# Nanobody edits at a modelled interface with LivF

The target is LivF, the high-affinity branched-chain amino acid transport ATP-binding protein.

Target sequence: MSTLLETHALTGGYGDFQALFGVDLKVDEGEIVALIGANGAGKSTLLKTVTGLLPAQKEQVTWRGEPIGGMAAERIVGLGLALVPEGRRLFPSLSVEENLLLGAQATRRRSRHTGMHAGAGAGAGAGAGAGAASTRQKPGKWNLASVFKLFPILEERRHQPSTSLSGGQQQMVAIGRALMSNPSLLMCDELSLGLAPIVVREIYAALPAIVEDGMSVLIVEQDVQLARRVSQRFYCLQEGHVSLSGASADASDADIANAYFGVAA

Starting nanobody, numbered sequentially along the chain: QVQLQESGGGLVQAGGSLRLSCKASGIIFSSYFMTWYRQAPGKERELVALISTSSNTNTVDSVKGRFTISRDNVQNTVYLEMNNLKPEDTAVYYCNADNPIELEEYWGQGTQVTVSS

The predicted pose of the binder on its target:
Amino acid sequence: MSTLLETHALTGGYGDFQALFGVDLKVDEGEIVALIGANGAGKSTLLKTVTGLLPAQKEQVTWRGEPIGGMAAERIVGLGLALVPEGRRLFPSLSVEENLLLGAQATRRRSRHTGMHAGAGAGAGAGAGAGAASTRQKPGKWNLASVFKLFPILEERRHQPSTSLSGGQQQMVAIGRALMSNPSLLMCDELSLGLAPIVVREIYAALPAIVEDGMSVLIVEQDVQLARRVSQRFYCLQEGHVSLSGASADASDADIANAYFGVAA
Amino acid sequence: QVQLQESGGGLVQAGGSLRLSCKASGIIFSSYFMTWYRQAPGKERELVALISTSSNTNTVDSVKGRFTISRDNVQNTVYLEMNNLKPEDTAVYYCNADNPIELEEYWGQGTQVTVSS
């Protein structure tokens, strides 16, 4: 099993607040890994640092063995990492279908340069010229049809504004939009937040279909039992450190509770 | 041959207004999402406003209420109405056409907007 994403003593934070104090984490191809911990443990900081939304040292994050730390977020997305963010971040005036279709744009962004193409290293030279640089990409497995097969309710609602959907349906759109970029790694930031248990179960029932074709998933959750049920391996964060990690099937409830809450056994 | 021709840029005083146009040829215009991006000196290109094939729109928070995107599928033209302009709106504005089904994308050459204080 090949390692897809790895962090190496990862540090990170905001301004004067350091939230990560040397985190080692890996995700192998074709697996579901859970990242658990209380609010404030550093889970979202880890996701933002890995995805280039927060600064990182070059060597602290590797993708398929190559350093990507500190790389711009738009370039990292082009490598095949997709984030399903907390808060869903749909375009509220666009339809369900239109939100999904915007996910396909992410793969094209990795071949795009700035208007000066100075930092991109792409060598295209096509900037903002008249006559327009053309990019055409082959369709991946994930498209509107396959997303609608995964979440049939979205097809029923495909022409409705995303704001008319329930929170669970909006989460399905956010997942579908991320899949439309055909990523190698899908990173999910607290998919269950604010949703009824039945809706959470429906969303998480989609994970086997997502990973069946070799996609990897990193899930960030506060719900330990949900995280263990859906993942092969886990990492527990406490105050910016990995307090416990291992196979999800092997961990005891007591060990996880201690690692999660910091209570001495 | 696909062409996206921006026009309507220029120099304007703060509080003023401009209307940008981007005329498209060589595409089935109604099948493309149309987006205005901008790039200020030393900054990354950023999305400003988008209009879907069904004419649904989205604008970024920094220009919400000041900028309005619209399209005319008969004239194959997308517009950006820019009101209450501020010096921080100074940038090169680029027209983008994106067919989300065929995965084809085109960019215009850009038009300079300069807002003096």

All structures and outcomes here are computed predictions, not experimental measurements.

Mutant 1. The N96I/E105Y variant is predicted to bind less strongly than the starting design. In the binder's CDR3, Asn96 has no steady contact, while Glu105 forms a salt bridge with target Arg112 and a backbone hydrogen bond with target Thr135. The mutant has no reliable pose. Tyrosine cannot keep the salt bridge, but the effects of the two edits cannot be separated.

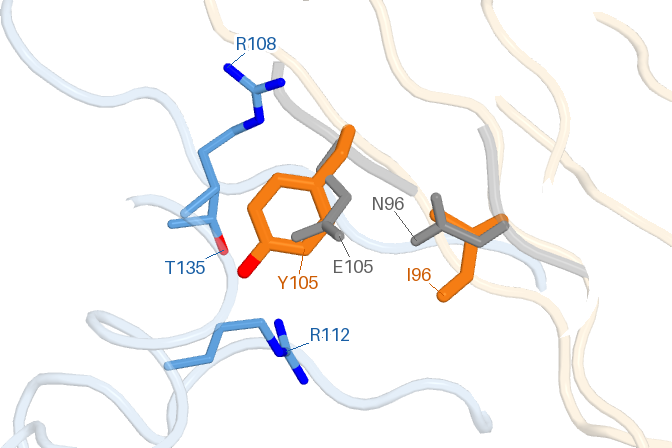
N96I/E105Y near target Arg108, Arg112 and Thr135, with old side chains gray, new ones orange and target residues blue. The close-ups each come from a single predicted structure, whose polar contacts are dashed; the text follows the consensus of the predictions, so the two can differ.

Mutant 2. For L103W, the prediction is weaker binding. Leu103 of CDR3 rests against target Arg108 and Gln137, and with tryptophan there the binder cannot be placed with confidence. The indole ring may be too bulky for this spot.

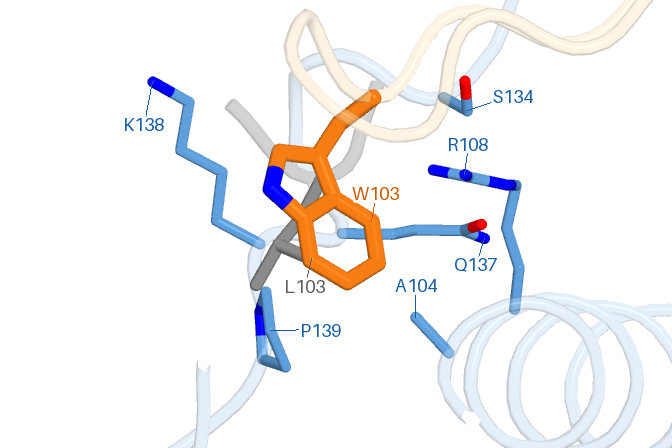
L103W with target Arg108, Gln137 and Pro139.

Mutant 3. The S52N variant is dropped, as it is predicted to bind far worse. Ser52 of CDR2 lies against target Glu98 and hydrogen-bonds to it. Asparagine can also donate hydrogen bonds, yet no dependable pose emerges, suggesting that the short reach of the serine hydroxyl matters.

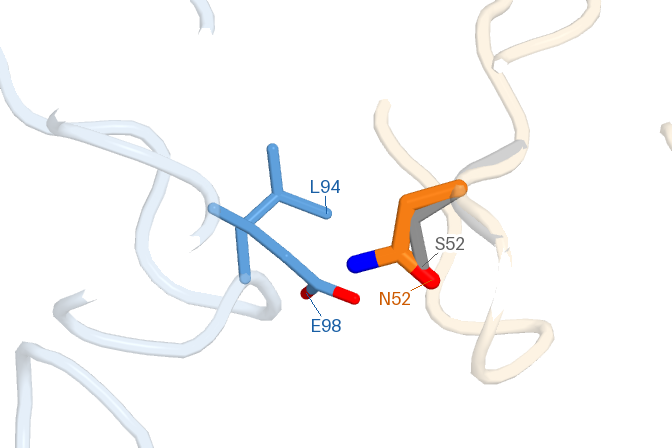
S52N, overlaid on the earlier pose, with target Leu94 and Glu98.

Mutant 4. If L50F is made, binding is expected to be much poorer. Leu50 of CDR2 meets target Leu94 and Leu102 in a hydrophobic patch. Phenylalanine is also nonpolar, but the mutant's placement is uncertain, perhaps because a flat, rigid ring fits badly among the leucines.

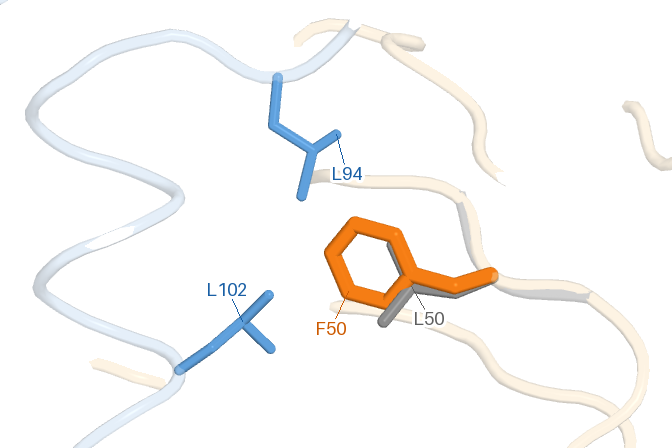
L50F, overlaid on the earlier pose, with target Leu94 and Leu102.

Mutant 5. L103P is expected to weaken binding greatly. Leucine's contacts with target Arg108 and Gln137 give way to no well-defined arrangement. Proline restricts the backbone and removes its amide hydrogen, so CDR3 may be unable to take the shape it needs.

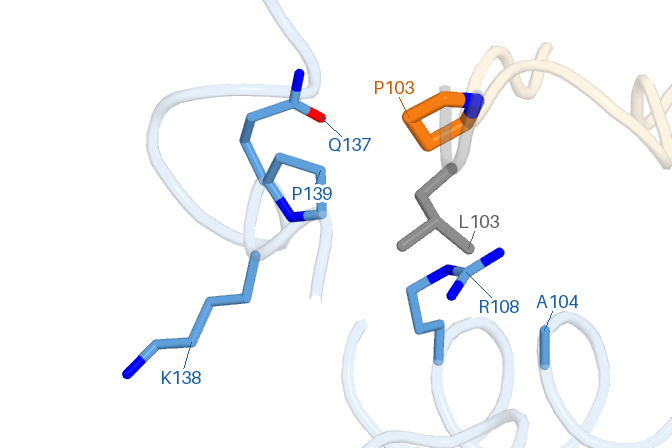
L103P with target Arg108, Gln137 and Pro139.

Mutant 6. The L50G variant is predicted to bind far less strongly. Glycine removes the side chain that touches target Leu94 and Leu102, and the complex is no longer modelled reliably. Since both a larger and a smaller residue fare badly, this patch appears to need something close to leucine's size and shape.

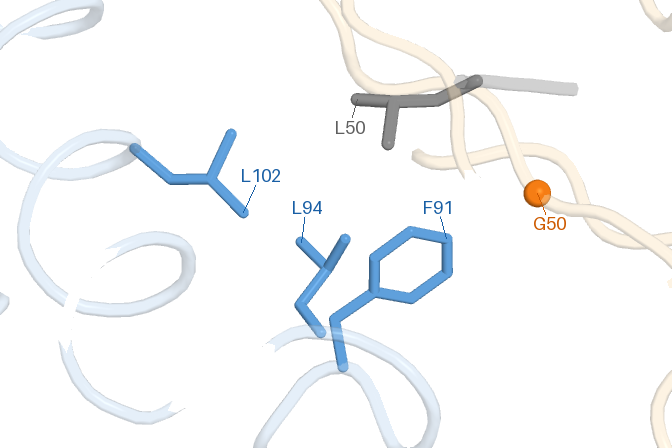
L50G with target Phe91, Leu94 and Leu102.

Mutant 7. For N56Q, the prediction is much weaker binding. Asn56 of CDR2 sits against target Leu94 and Glu98 and hydrogen-bonds to the latter. Glutamine keeps the amide but yields no trustworthy pose; its extra methylene may carry that group past its partner.

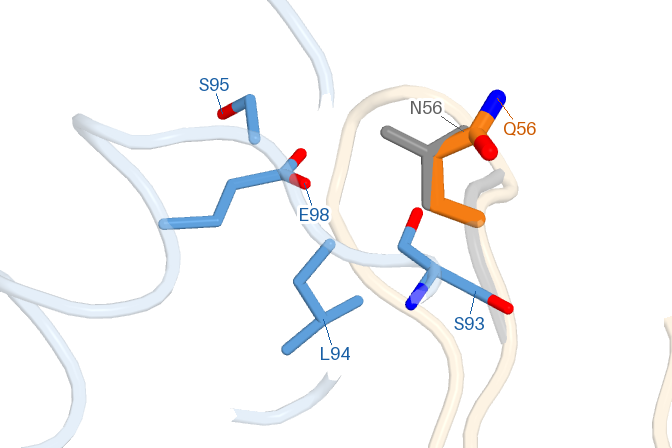
N56Q, overlaid on the earlier pose, with target Leu94, Ser95 and Glu98.

Mutant 8. The N96E variant is set aside, with binding predicted to be worse. An acid might seem suited to the nearby target Arg108 and Arg112, but the mutant finds no settled position. Because the binder's Asn96 has no steady contact to lose, the contacts do not explain this result.

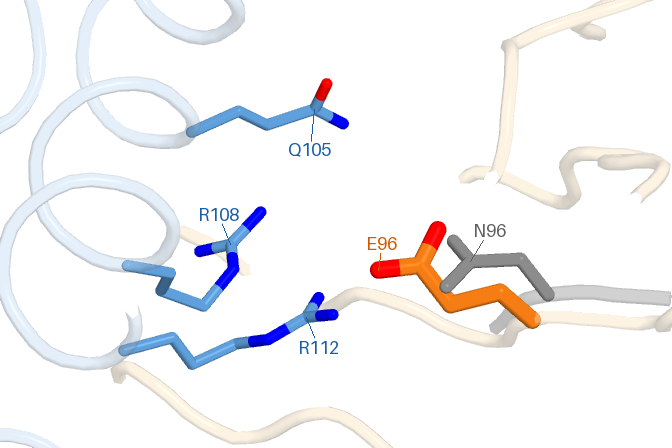
N96E with target Gln105, Arg108 and Arg112.

Mutant 9. If E104W is made, binding is expected to be far poorer. Glu104 of CDR3 lies along target Arg136 and forms a salt bridge with it. Tryptophan replaces that charge with a large neutral ring, and either change could account for the lack of a credible pose.

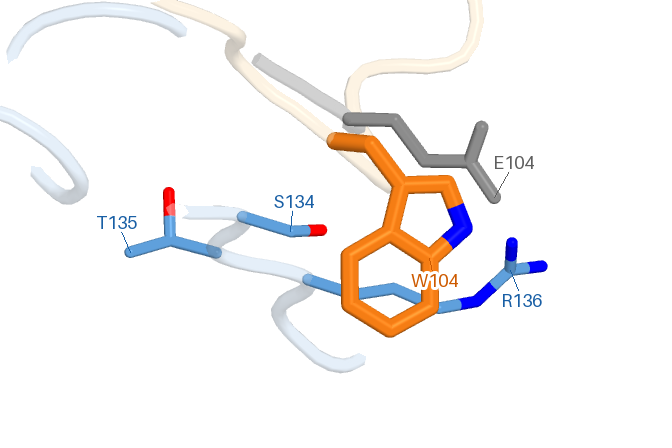
E104W, overlaid on the earlier pose, with target Ser134, Thr135 and Arg136.

Mutant 10. N96D is expected to leave binding about as it is. Unlike the original asparagine, Asp96 hydrogen-bonds to target Gln105 and forms a salt bridge with target Arg109. However, the binder's Asp98 loses its own hydrogen bond to Gln105, which may cancel the gain. The comparison with glutamate suggests that this position tolerates an acid only if it is short. The edit is not retained.

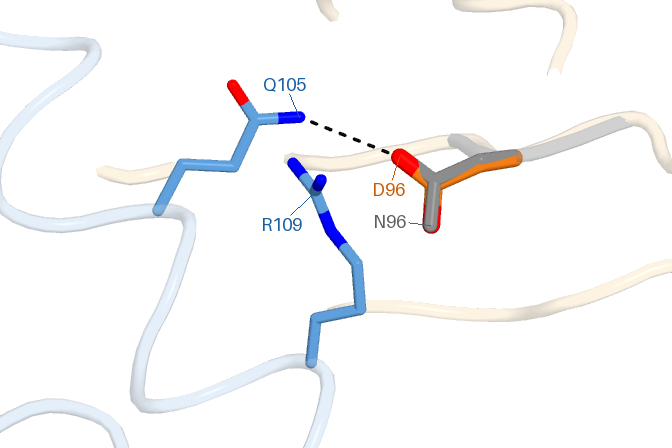
N96D with target Gln105 and Arg109, the old binder overlaid on the new pose.

Mutant 11. The Y106L variant is predicted to bind about as strongly as the starting design. Tyr106 of CDR3 contacts target Ala132 and Ser134, whereas Leu106 meets target Arg112 and Thr114 in a shifted pose. The binder's Val2 also reaches Arg112, its Glu104 trades a salt bridge with Arg136 for one with Arg112, and its Glu105 loses the backbone bond to Thr135. These exchanges seem to balance, and the starting design remains the best so far.

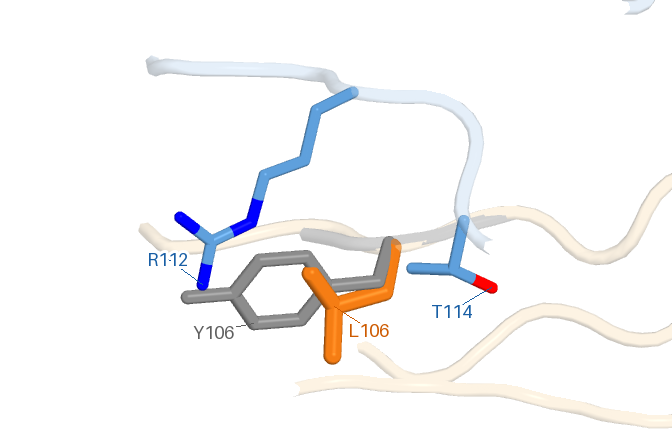
Y106L with target Arg112 and Thr114, the old binder overlaid on the new pose.

Mutant 12. For S52R/P100V, the prediction is far weaker binding. The edits replace the CDR2 serine bonded to target Glu98 and the CDR3 proline touching target Leu101, and no convincing pose results. Arginine could in principle pair with Glu98, but, like asparagine, it may be too large here. The valine could equally be responsible, since neither edit is tested alone.

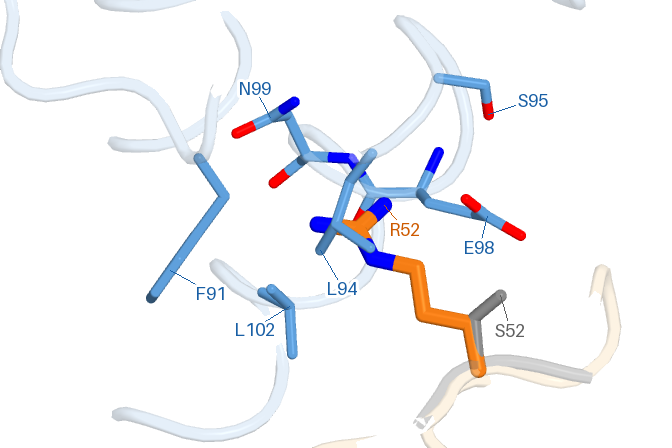
S52R, overlaid on the earlier pose, with target Leu94, Glu98 and Leu102.

Mutant 13. The L103G variant is kept, as it is predicted to bind better, and becomes the best design so far. Where leucine leans on target Arg108 and Gln137, Gly103 only grazes Arg108, Thr135 and Arg136. The binder's Tyr106 also loses contact with target Ala132, so added contact does not explain the gain. Together with the tryptophan and proline results, this suggests that the loop benefits from less bulk and a freer backbone.

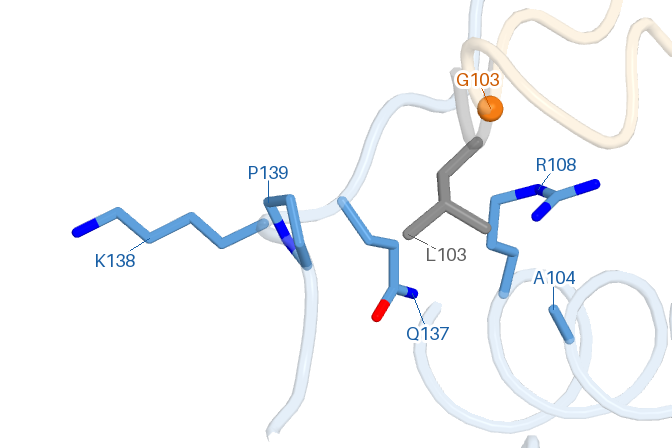
L103G with target Arg108, Gln137 and Pro139.

Mutant 14. If N58H/I101R is added to L103G, binding is expected to be better. In CDR2, His58 contacts target Phe91 as asparagine does, now ring against ring. In CDR3, Ile101 has no steady partner, but Arg101 forms a salt bridge with target Glu97, despite lying near the like charge of target Arg158. The binder's Tyr106 regains target Ala132, while its Tyr37, Asn96 and Glu105 each lose an interaction with target Arg109. The new salt bridge is a plausible contributor, though neither edit can be credited alone. Both are carried forward.

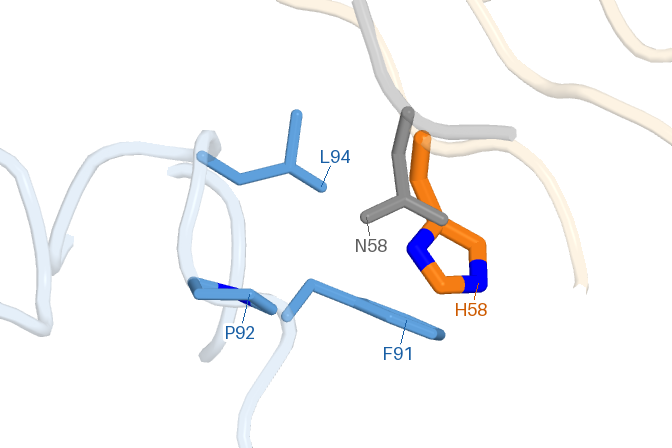
N58H with target Phe91, Pro92 and Leu94.

Mutant 15. E104W, now made on the best design so far, is expected to weaken binding. The salt bridge with target Arg136 disappears, and Trp104 merely brushes target Arg108, Ser111, Arg112 and Arg136. The pose shifts, and the binder's Tyr106 leaves target Ala132 and Ser134. Tryptophan thus fares poorly in both backgrounds, apparently giving up a charge pair without finding a snug site in return.

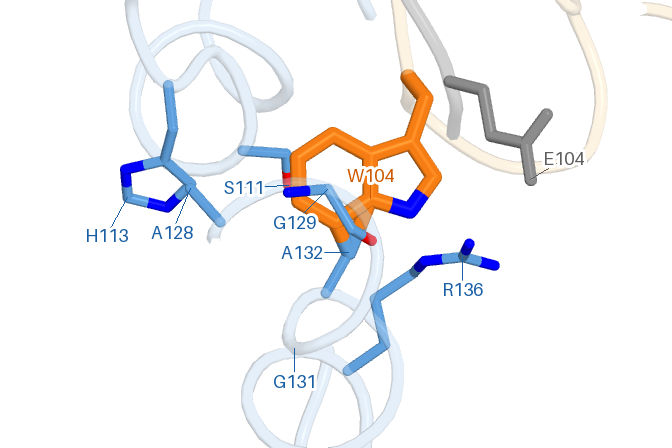
E104W with target Ser111, Ala132 and Arg136, the old binder overlaid on the new pose.

Mutant 16. The P100L variant is predicted to bind more strongly than the best design so far. Pro100 of CDR3 touches only target Leu101, while Leu100 extends across Leu101, Leu102 and Gln105 on the same helix. This broader nonpolar contact seems to outweigh the packing lost between binder Asp98 and target Gln105, and between binder Tyr106 and target Ala132. The edit is carried forward.

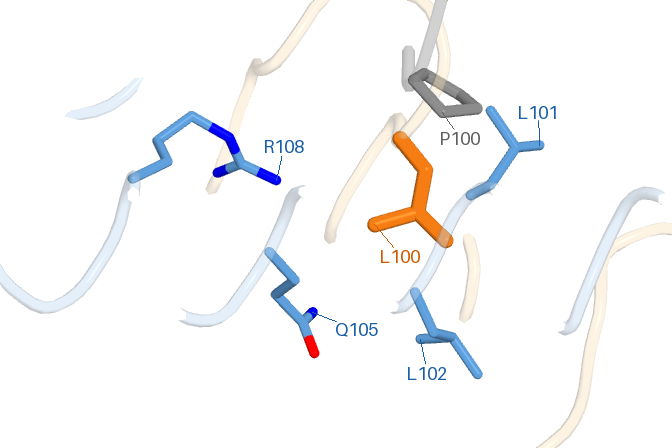
P100L with target Leu101, Leu102, Gln105 and Arg108.

Mutant 17. For S54V/D98L, the prediction is much weaker binding. Ser54 of CDR2 has only slight contact with target Glu98, whereas Asp98 of CDR3 hydrogen-bonds to target Gln105 and forms a salt bridge with target Arg108. The mutant cannot be positioned reliably. Leucine can make neither polar interaction, which is a plausible cause, although the valine may also contribute.

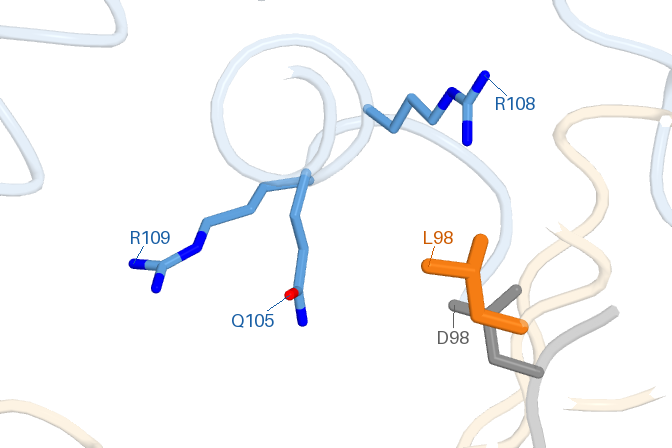
D98L with target Gln105, Arg108 and Arg109.

The best design overall is mutant 16, which carries N58H/P100L/I101R/L103G. It is predicted to bind far better than the starting design, with moderate confidence in the modelled interface.

Final sequence: QVQLQESGGGLVQAGGSLRLSCKASGIIFSSYFMTWYRQAPGKERELVALISTSSNTHTVDSVKGRFTISRDNVQNTVYLEMNNLKPEDTAVYYCNADNLREGEEYWGQGTQVTVSS

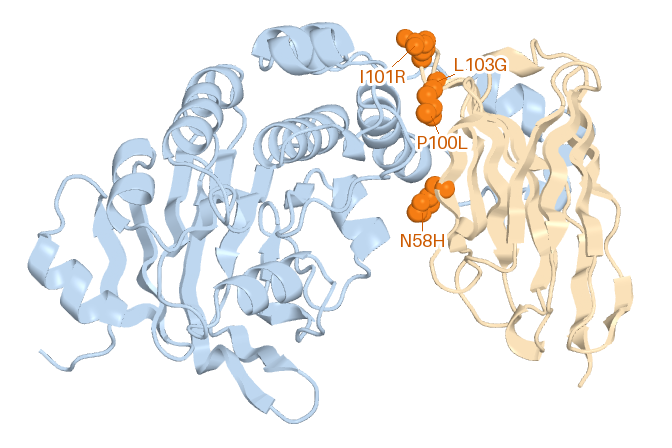
The final complex, with the target pale blue, the binder pale orange and side chains that differ from the start as orange spheres.

The predictions favor a binder that covers the target's hydrophobic patch with well-fitted side chains: Leu50 against target Leu94, Leu100 against target Leu101 and Leu102, and the untested Phe33 against Leu102. Beside this patch, target Glu98 is best served by the short hydrogen-bond donors Ser52 and Asn56. The binder's His58 against target Phe91 and Arg101 against target Glu97 are favored as a pair.

The target's basic surface appears to suit acids. In the final model, binder Asp98 pairs with target Arg108 and hydrogen-bonds to Gln105, binder Glu105 pairs with Arg108 and Arg109, and framework Tyr37 hydrogen-bonds to Arg109. Binder Glu104 is preferred to tryptophan, although its salt bridge is absent from that model, and position 103 does best as glycine.

The predictions argue against phenylalanine or glycine at binder position 50, longer side chains at 52 and 56, glutamate at 96, and tryptophan or proline at 103. Replacing the acids at 98 and 105 with uncharged, hydrophobic residues also looks unfavorable, though that evidence comes only from paired edits.